Mutating a minibinder against glycerol-3-phosphate cytidylyltransferase

The target is bacterial glycerol-3-phosphate cytidylyltransferase: MKKYKVGYTTGVYDMFHIGHLNLLKKAKEQCEYLIVGVTTDSLCYQRKKKYPIICEIERIAIVKELRCVDEVVVQDNMDKLQAVIKYNVDVVFVGSDWKGTEAWNNYEKEFAKVGCSVVYLEHTDGISSSILRDRLNSGESALQ

The starting binder is: NKMLEELQEQRKQVIKNLKEYKRLAKKNKGKSKINYDFYEDAVKASKLTLKILTRAIKEEEAKQ

This is the structural model for those sequences.
């Protein structure tokens, strides 16, 4: 039995790479059912004034092919609490670079009100070549 | 054409990554099922990305 029933994580997943895959696999190790929200092209543009290289339909198709992903949903807004409630999420996974930020401290408090935990995922386990792959895609790492 | 140049550069990167993931999967075959499966999933995702970029490049070239 894994610690959580329903897990949720979001991302653009533009130019999908091994760093994305590593985090998704680490998330799936901790939940029975992993839902992944893929950011729409329009939401990306609204936030960053730049479209992803790969359109949302194709980014969704790629993420759907991963063995560790149980369901893909569209993320068309930044309201993570709405998604937690909508999908009955027990845990939200996010990269550890966000740990301790004001935004994620606030998310922790908000999600706790509905019984949802936040788990921060490290990039530092024994898959060293995935770190090298992230260096090769360094222009995209800032899009999370 | 800036769009075409960016697509071509990204395709080159995906080809390099795909080659490396295939090598790593082969290196782990029969040694680590966890690592083998991981790199095989990376190969699958990379192959799909490559097909998408190749089609996008052809479509962009056709606009010229």
């Amino acid at each position: 039995m894994k610690k959580y029933k329903v897990g949720y994580t979001t991302g653009v997943y533009d130019m999908f790479h091994i760093g994305h895959l590593n985090l998704l696999k680490k998330a799936k190790e901790q939940c029975e059912y992993l839902i992944v929200g893929v950011t729409t092209d329009s939401l990306c543009y609204q936030r960053k004034k730049k479209y992803p290289i790969i359109c949302e339909i194709e980014r969704i198709a790629i993420v759907k092919e991963l063995r560790c992903v149980d369901e893909v949903v569209v993320q068309d807004n930044m309201d993570k609490l709405q998604a937690v409630i909508k999908y009955n999420v027990d845990v939200v996974f996010v990269g550890s670079d966000w740990k301790g930020t004001e935004a994620w401290n606030n998310y922790e408090k908000e999600f706790a009100k509905v019984g949802c935990s936040v788990v921060y995922l490290e990039h530092t386990d024994g898959i060293s070549s995935s770190i090298l792959r992230d260096r090769l895609n360094s222009g995209e790492s800032a899009l999370q | 054409n800036k769009m075409l140049e960016e697509l071509q550069e990204q395709r080159k990167q995906v080809i390099k990554n795909l080659k490396e993931y295939k090598r790593l999967a082969k290196k782990n075959k029969g040694k680590s099922k966890i690592n083998y499966d991981f790199y095989e999933d990376a190969v699958k995702a990379s192959k799909l990305t490559l097909k998408i970029l190749t089609r996008a490049i052809k479509e962009e070239e056709a606009k010229q």

Every structure and binding change below is a model's prediction for that variant, not a measurement.

Q: The starting binder is the first template, the best design so far. Its Y39, on helix 2, rests against target I18. What does Y39->E do?

A: The mutation is expected to hurt, so Y39 stays. E39 has no lasting contact with the target, although binder Y21 gains a hydrogen bond to the target I18 backbone. A carboxylate is probably a poor substitute for a ring beside a hydrocarbon side chain.

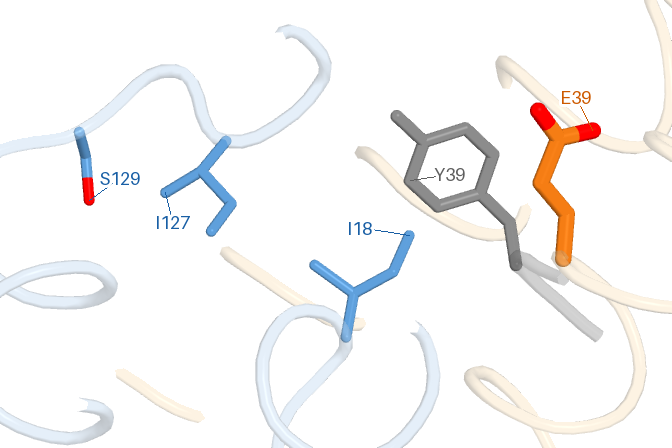
Y39->E near target I18, I127 and S129, with the old side chain gray, the new one orange and target residues blue. Here and below, any dashes link polar atoms that lie close in one sampled model; the text follows the consensus of the predictions, so the two can differ.

Q: Binder D41, on helix 2, touches target L21 and forms salt bridges with target K25 and R67. How does D41->Q fare?

A: Predicted affinity is far lower, and the template is unchanged. The model cannot place this variant reliably, so its contacts are unknown. Glutamine is both longer and neutral, and either difference could matter.

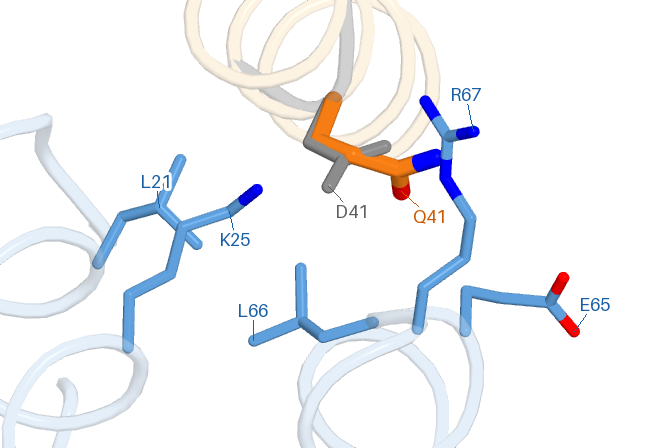
D41->Q with target L21, K25 and R67.

Q: D41->T puts a short, branched side chain in the same spot by target L21, K25 and R67. What follows?

A: This is computed to be strongly unfavorable, and D41 remains. T41 touches target R67, but the salt bridges are gone. Binder Q10 also leaves target I53, and binder K44 loses its hydrogen bond to the target E65 backbone. Small size and polarity apparently do not suffice here.

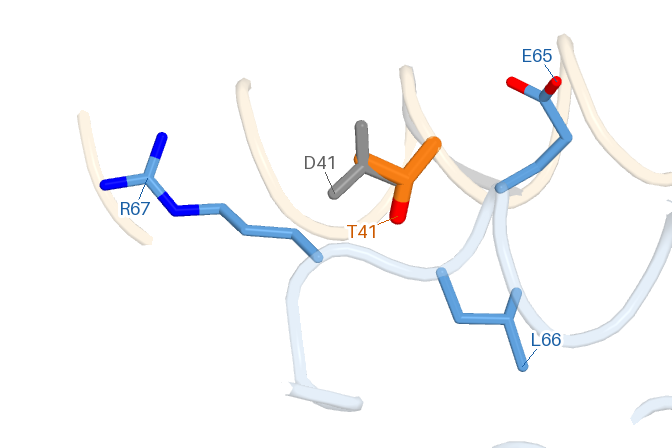
D41->T with target E65, L66 and R67.

Q: Binder T49, on helix 2, only grazes target M15 and I62. What is the effect of T49->L?

A: It is predicted to stabilize the complex, and L49 enters the template. Leucine nestles among target M15, F16, I54 and I62, though binder K44 loses its bond to the target E65 backbone. A larger, nonpolar side chain likely fills this hydrophobic patch better than threonine does.

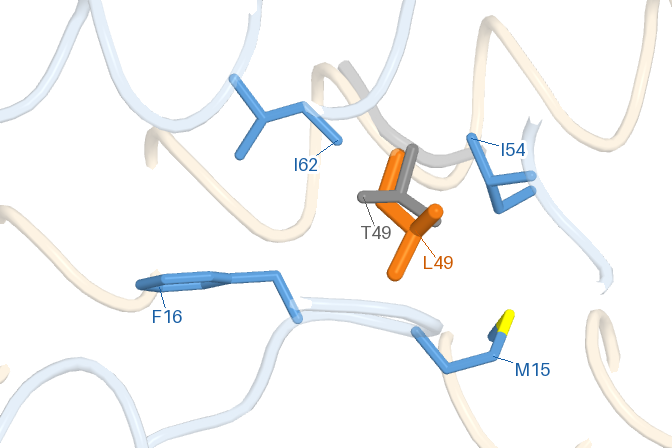
T49->L with target M15, F16, I54 and I62.

Q: The ring of binder F38, on helix 2, lies against I18, L21, N22 and K25 of a target helix. What happens with F38->Q?

A: Predicted affinity is lower, so the template keeps F38. Glutamine merely brushes target L21 and K25. A narrow, polar side chain presumably cannot cover the surface that the flat ring buries.

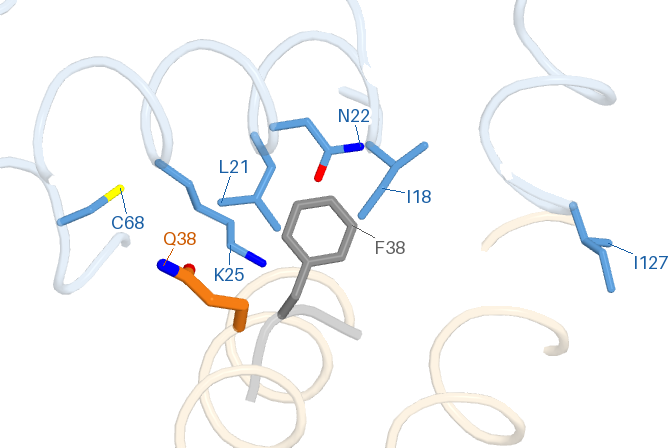
F38->Q with target I18, L21, N22 and K25.

Q: Binder L49 contacts target M15, F16, I54 and I62. How does its isomer compare, in L49->I?

A: The step is computed to be about neutral, and L49 stays. I49 keeps all of those partners except I54. Among other shifts, binder D41 trades its salt bridge with target K25 for a hydrogen bond to the target R67 backbone. The patch seems to need hydrophobic bulk more than a particular branching pattern.

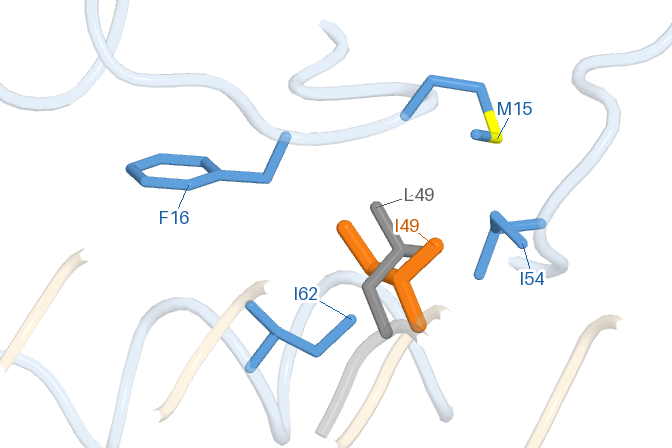
L49->I with target M15, F16, I54 and I62.

Q: F38->Y adds a hydroxyl to the binder ring that covers target I18, L21, N22 and K25. Which way does it go?

A: It is predicted to destabilize the complex and is not carried forward. Y38 keeps those contacts, reaches target I127 and hydrogen bonds to the target I18 backbone, while binder E6 leaves target I53. The contacts do not readily explain the result, though partly burying a hydroxyl may cost more than its new bond repays.

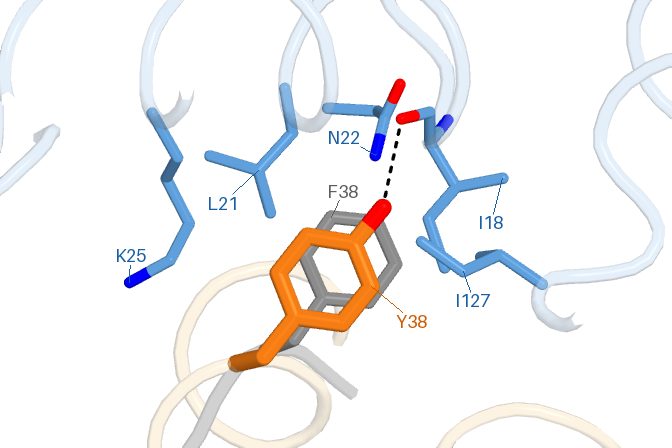
F38->Y with target I18, L21, N22, K25 and I127.

Q: What comes of D41->W, which sets an indole where the binder's aspartate meets target L21, K25 and R67?

A: It is expected to hurt badly, and the template stands. No trustworthy bound arrangement emerges. Tryptophan removes the charge and may be too bulky for the site.

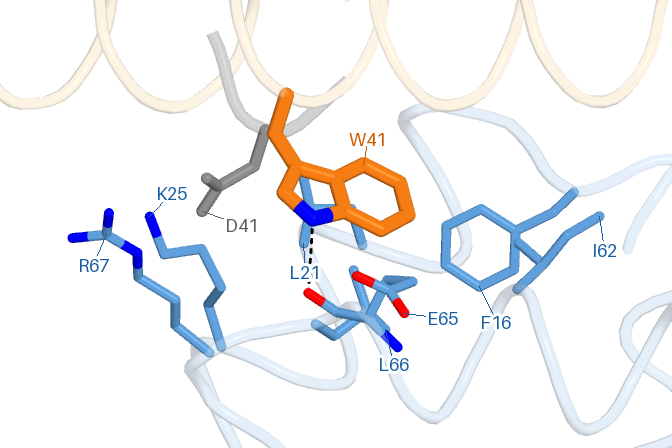
D41->W with target F16, L21, K25 and R67.

Q: D41->L offers target L21, K25 and R67 an aliphatic side chain in place of the acid. What is the result?

A: Predicted affinity is lower, though the drop is milder than for the earlier mutations here, and D41 is kept. L41 touches target L21 but forms no salt bridges. Target E65 gains a salt bridge and a backbone hydrogen bond from binder K44, plus contact with binder L48. These gains, and leucine's aspartate-like outline, may partly offset the missing carboxylate.

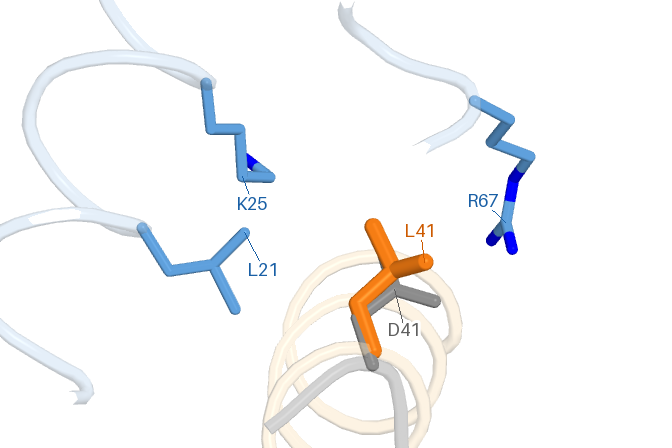
D41->L with target L21, K25 and R67.

Q: Binder A42, on helix 2, makes light contact with target I18 and L21. How does A42->K affect binding?

A: The mutation is computed to be highly unfavorable, so A42 stays. The model finds no dependable placement for the binder. A long, charged side chain probably has neither room nor a partner beside these nonpolar residues.

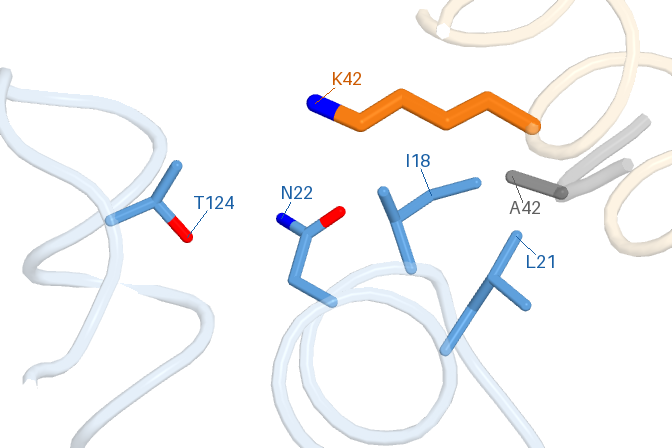
A42->K with target I18, L21 and N22.

Q: Binder R55, late in helix 2, forms a salt bridge with target E58. What does R55->K change?

A: Predicted affinity is about the same, and the template retains R55. Lysine keeps the positive charge but makes no persistent target contact, which suggests that this salt bridge contributes little.

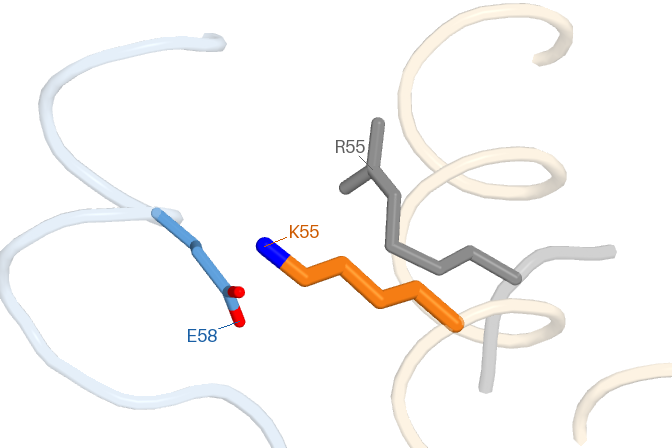
R55->K with target E58.

Q: Binder Q13, on helix 1, has no regular partner on the target. What about Q13->Y?

A: It is expected to make little difference and is not adopted. Y13 finds no partner either. Binder K44 regains its bond to the target E65 backbone, while binder E6 and Q10 leave target I53 and binder D41 loses its bridge to target K25. Position 13 likely lies outside the working interface.

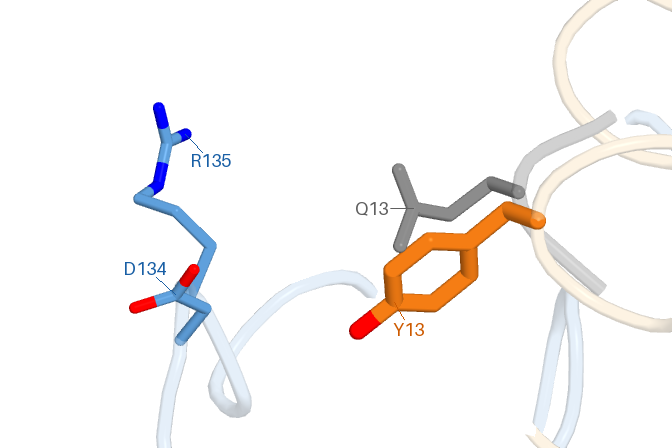
Q13->Y with target D134 and R135.

Q: Binder E6, on helix 1, leans on I53 in a target loop. How does E6->Y turn out?

A: Predicted affinity is higher, and Y6 joins L49 in the template. Tyrosine also lies on target I53, which binder Q10 now leaves. Binder D41 gives up its salt bridges, settles against target L66 and R67, and hydrogen bonds to the R67 backbone. A ring plausibly suits isoleucine better than a carboxylate does, though the shift around D41 may contribute too.

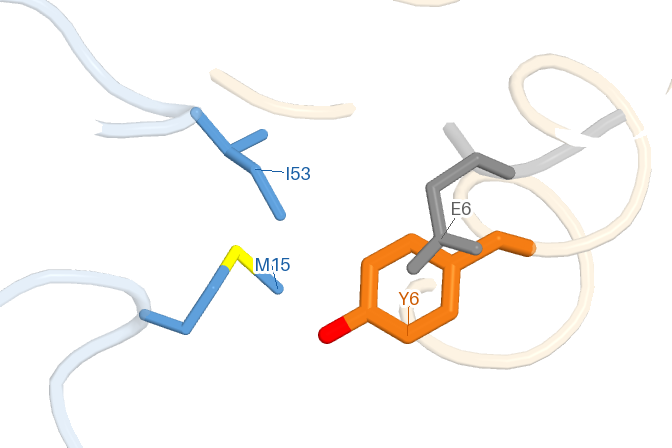
E6->Y with target M15 and I53.

Q: Binder L53, on helix 2, sits against target M15. What is expected of L53->E?

A: It is predicted to destabilize the complex greatly, so L53 remains. E53 still touches target M15, and binder L49 regains contacts with target M15 and F16 that this template lacks. Lost contacts therefore do not explain the drop. The likely cost is stripping water from a charge in nonpolar surroundings.

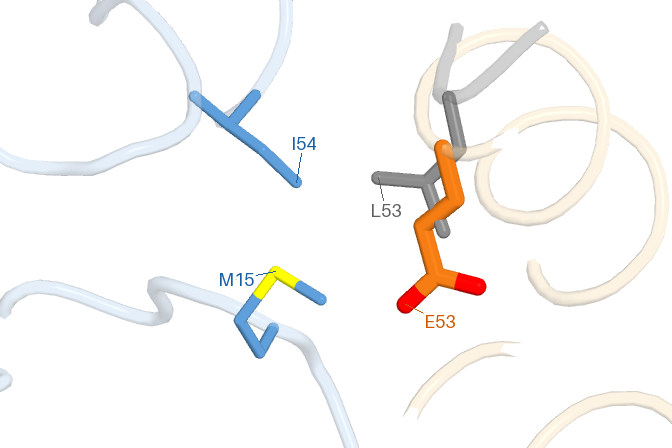
L53->E with target M15 and I54.

Q: Binder I34, early in helix 2, just skims target K25. What follows from I34->S?

A: Computed binding is essentially unchanged, and the template keeps I34. Serine makes only glancing contact with target K25 and E29, so this position probably sits at the rim, where the side chain matters little.

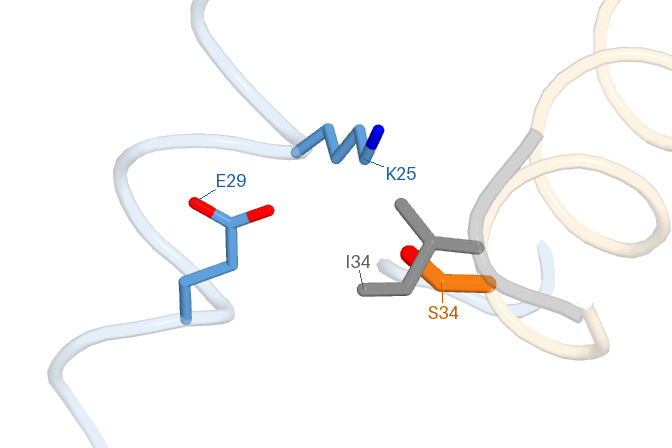
I34->S with target K25 and E29.

Q: Binder L48, on helix 2, presses on A61 and I62 of a target helix, with target E65 nearby. How does L48->R do?

A: This step is expected to hurt severely, and L48 stays. R48 keeps target I62 and forms a salt bridge with E65, but loses A61. Binder D41 also loses a hydrogen bond to the target C68 backbone, and binder F38 leaves target I127. The new ion pair apparently cannot make up for leucine's nonpolar fit and the disturbance elsewhere.

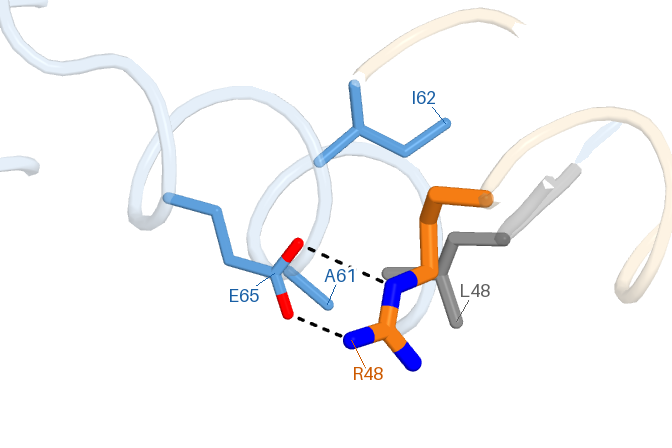
L48->R with target A61, I62 and E65.

Q: In the template, binder D41 touches target L21, L66 and R67 and hydrogen bonds to the backbone of target R67 and C68. What does the extra methylene of D41->E do?

A: Predicted affinity is much lower, so D41 is retained. E41 keeps the packing partners, adds target K25 and forms a salt bridge with target R67, while binder K44 pairs with target E65. However, the bonds to the R67 and C68 backbone disappear. Charge alone seems insufficient: aspartate's shorter reach probably places its carboxylate where the loop can bond to it.

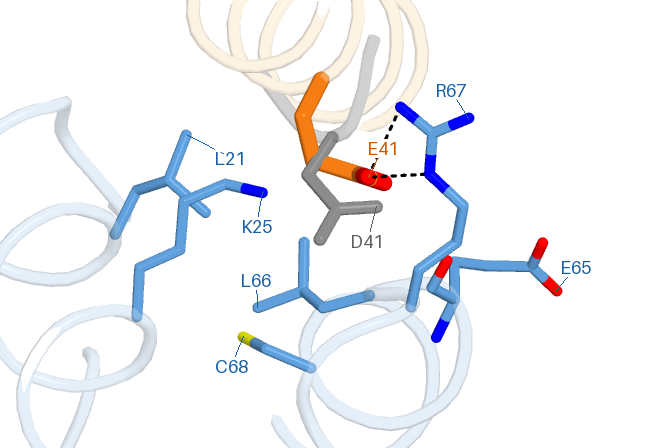
D41->E with target L21, K25, L66, R67 and C68.

Q: Binder I52, on helix 2, fits against target I54, E58 and I62. What happens with I52->K?

A: It is computed to be very unfavorable, and I52 stays. The binder's placement becomes too uncertain to read contacts from. Although lysine could in principle pair with target E58, the neighboring isoleucines likely require a nonpolar partner.

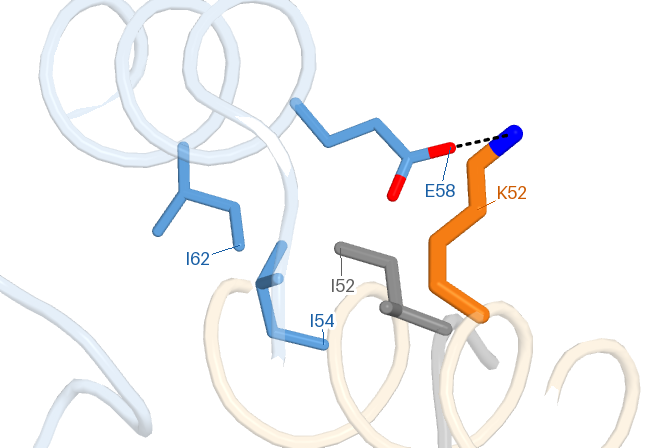
I52->K with target I54, E58 and I62.

The best design overall carries T49->L and E6->Y, with a confidently modelled interface and far higher predicted affinity than the start: NKMLEYLQEQRKQVIKNLKEYKRLAKKNKGKSKINYDFYEDAVKASKLLLKILTRAIKEEEAKQ

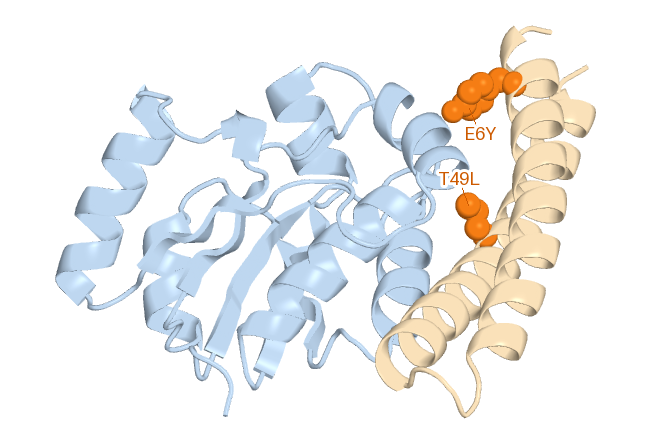
The final complex, with the target pale blue, the binder pale orange and the side chains from E6->Y and T49->L as orange spheres.

The predictions favor a binder whose helix 2 presents a nonpolar face to target M15, F16, I54, A61 and I62. Binder L48, I52 and L53 carry that face, along with leucine or isoleucine at 49. They also favor aromatic rings on the binder: phenylalanine at 38 across target I18 to K25, and tyrosine over glutamate both at 39 and at 6, where it meets target I53. The key polar position is binder 41, where aspartate, bonded to the backbone of target R67 and C68, outranks every replacement tried.

Binder positions 13, 34 and 55 tolerate the single mutation tried at each. The predictions disfavor charges at 48, 52 and 53, even with a salt bridge on offer, as well as glutamine or tyrosine at 38 and a long, charged side chain in place of the small A42.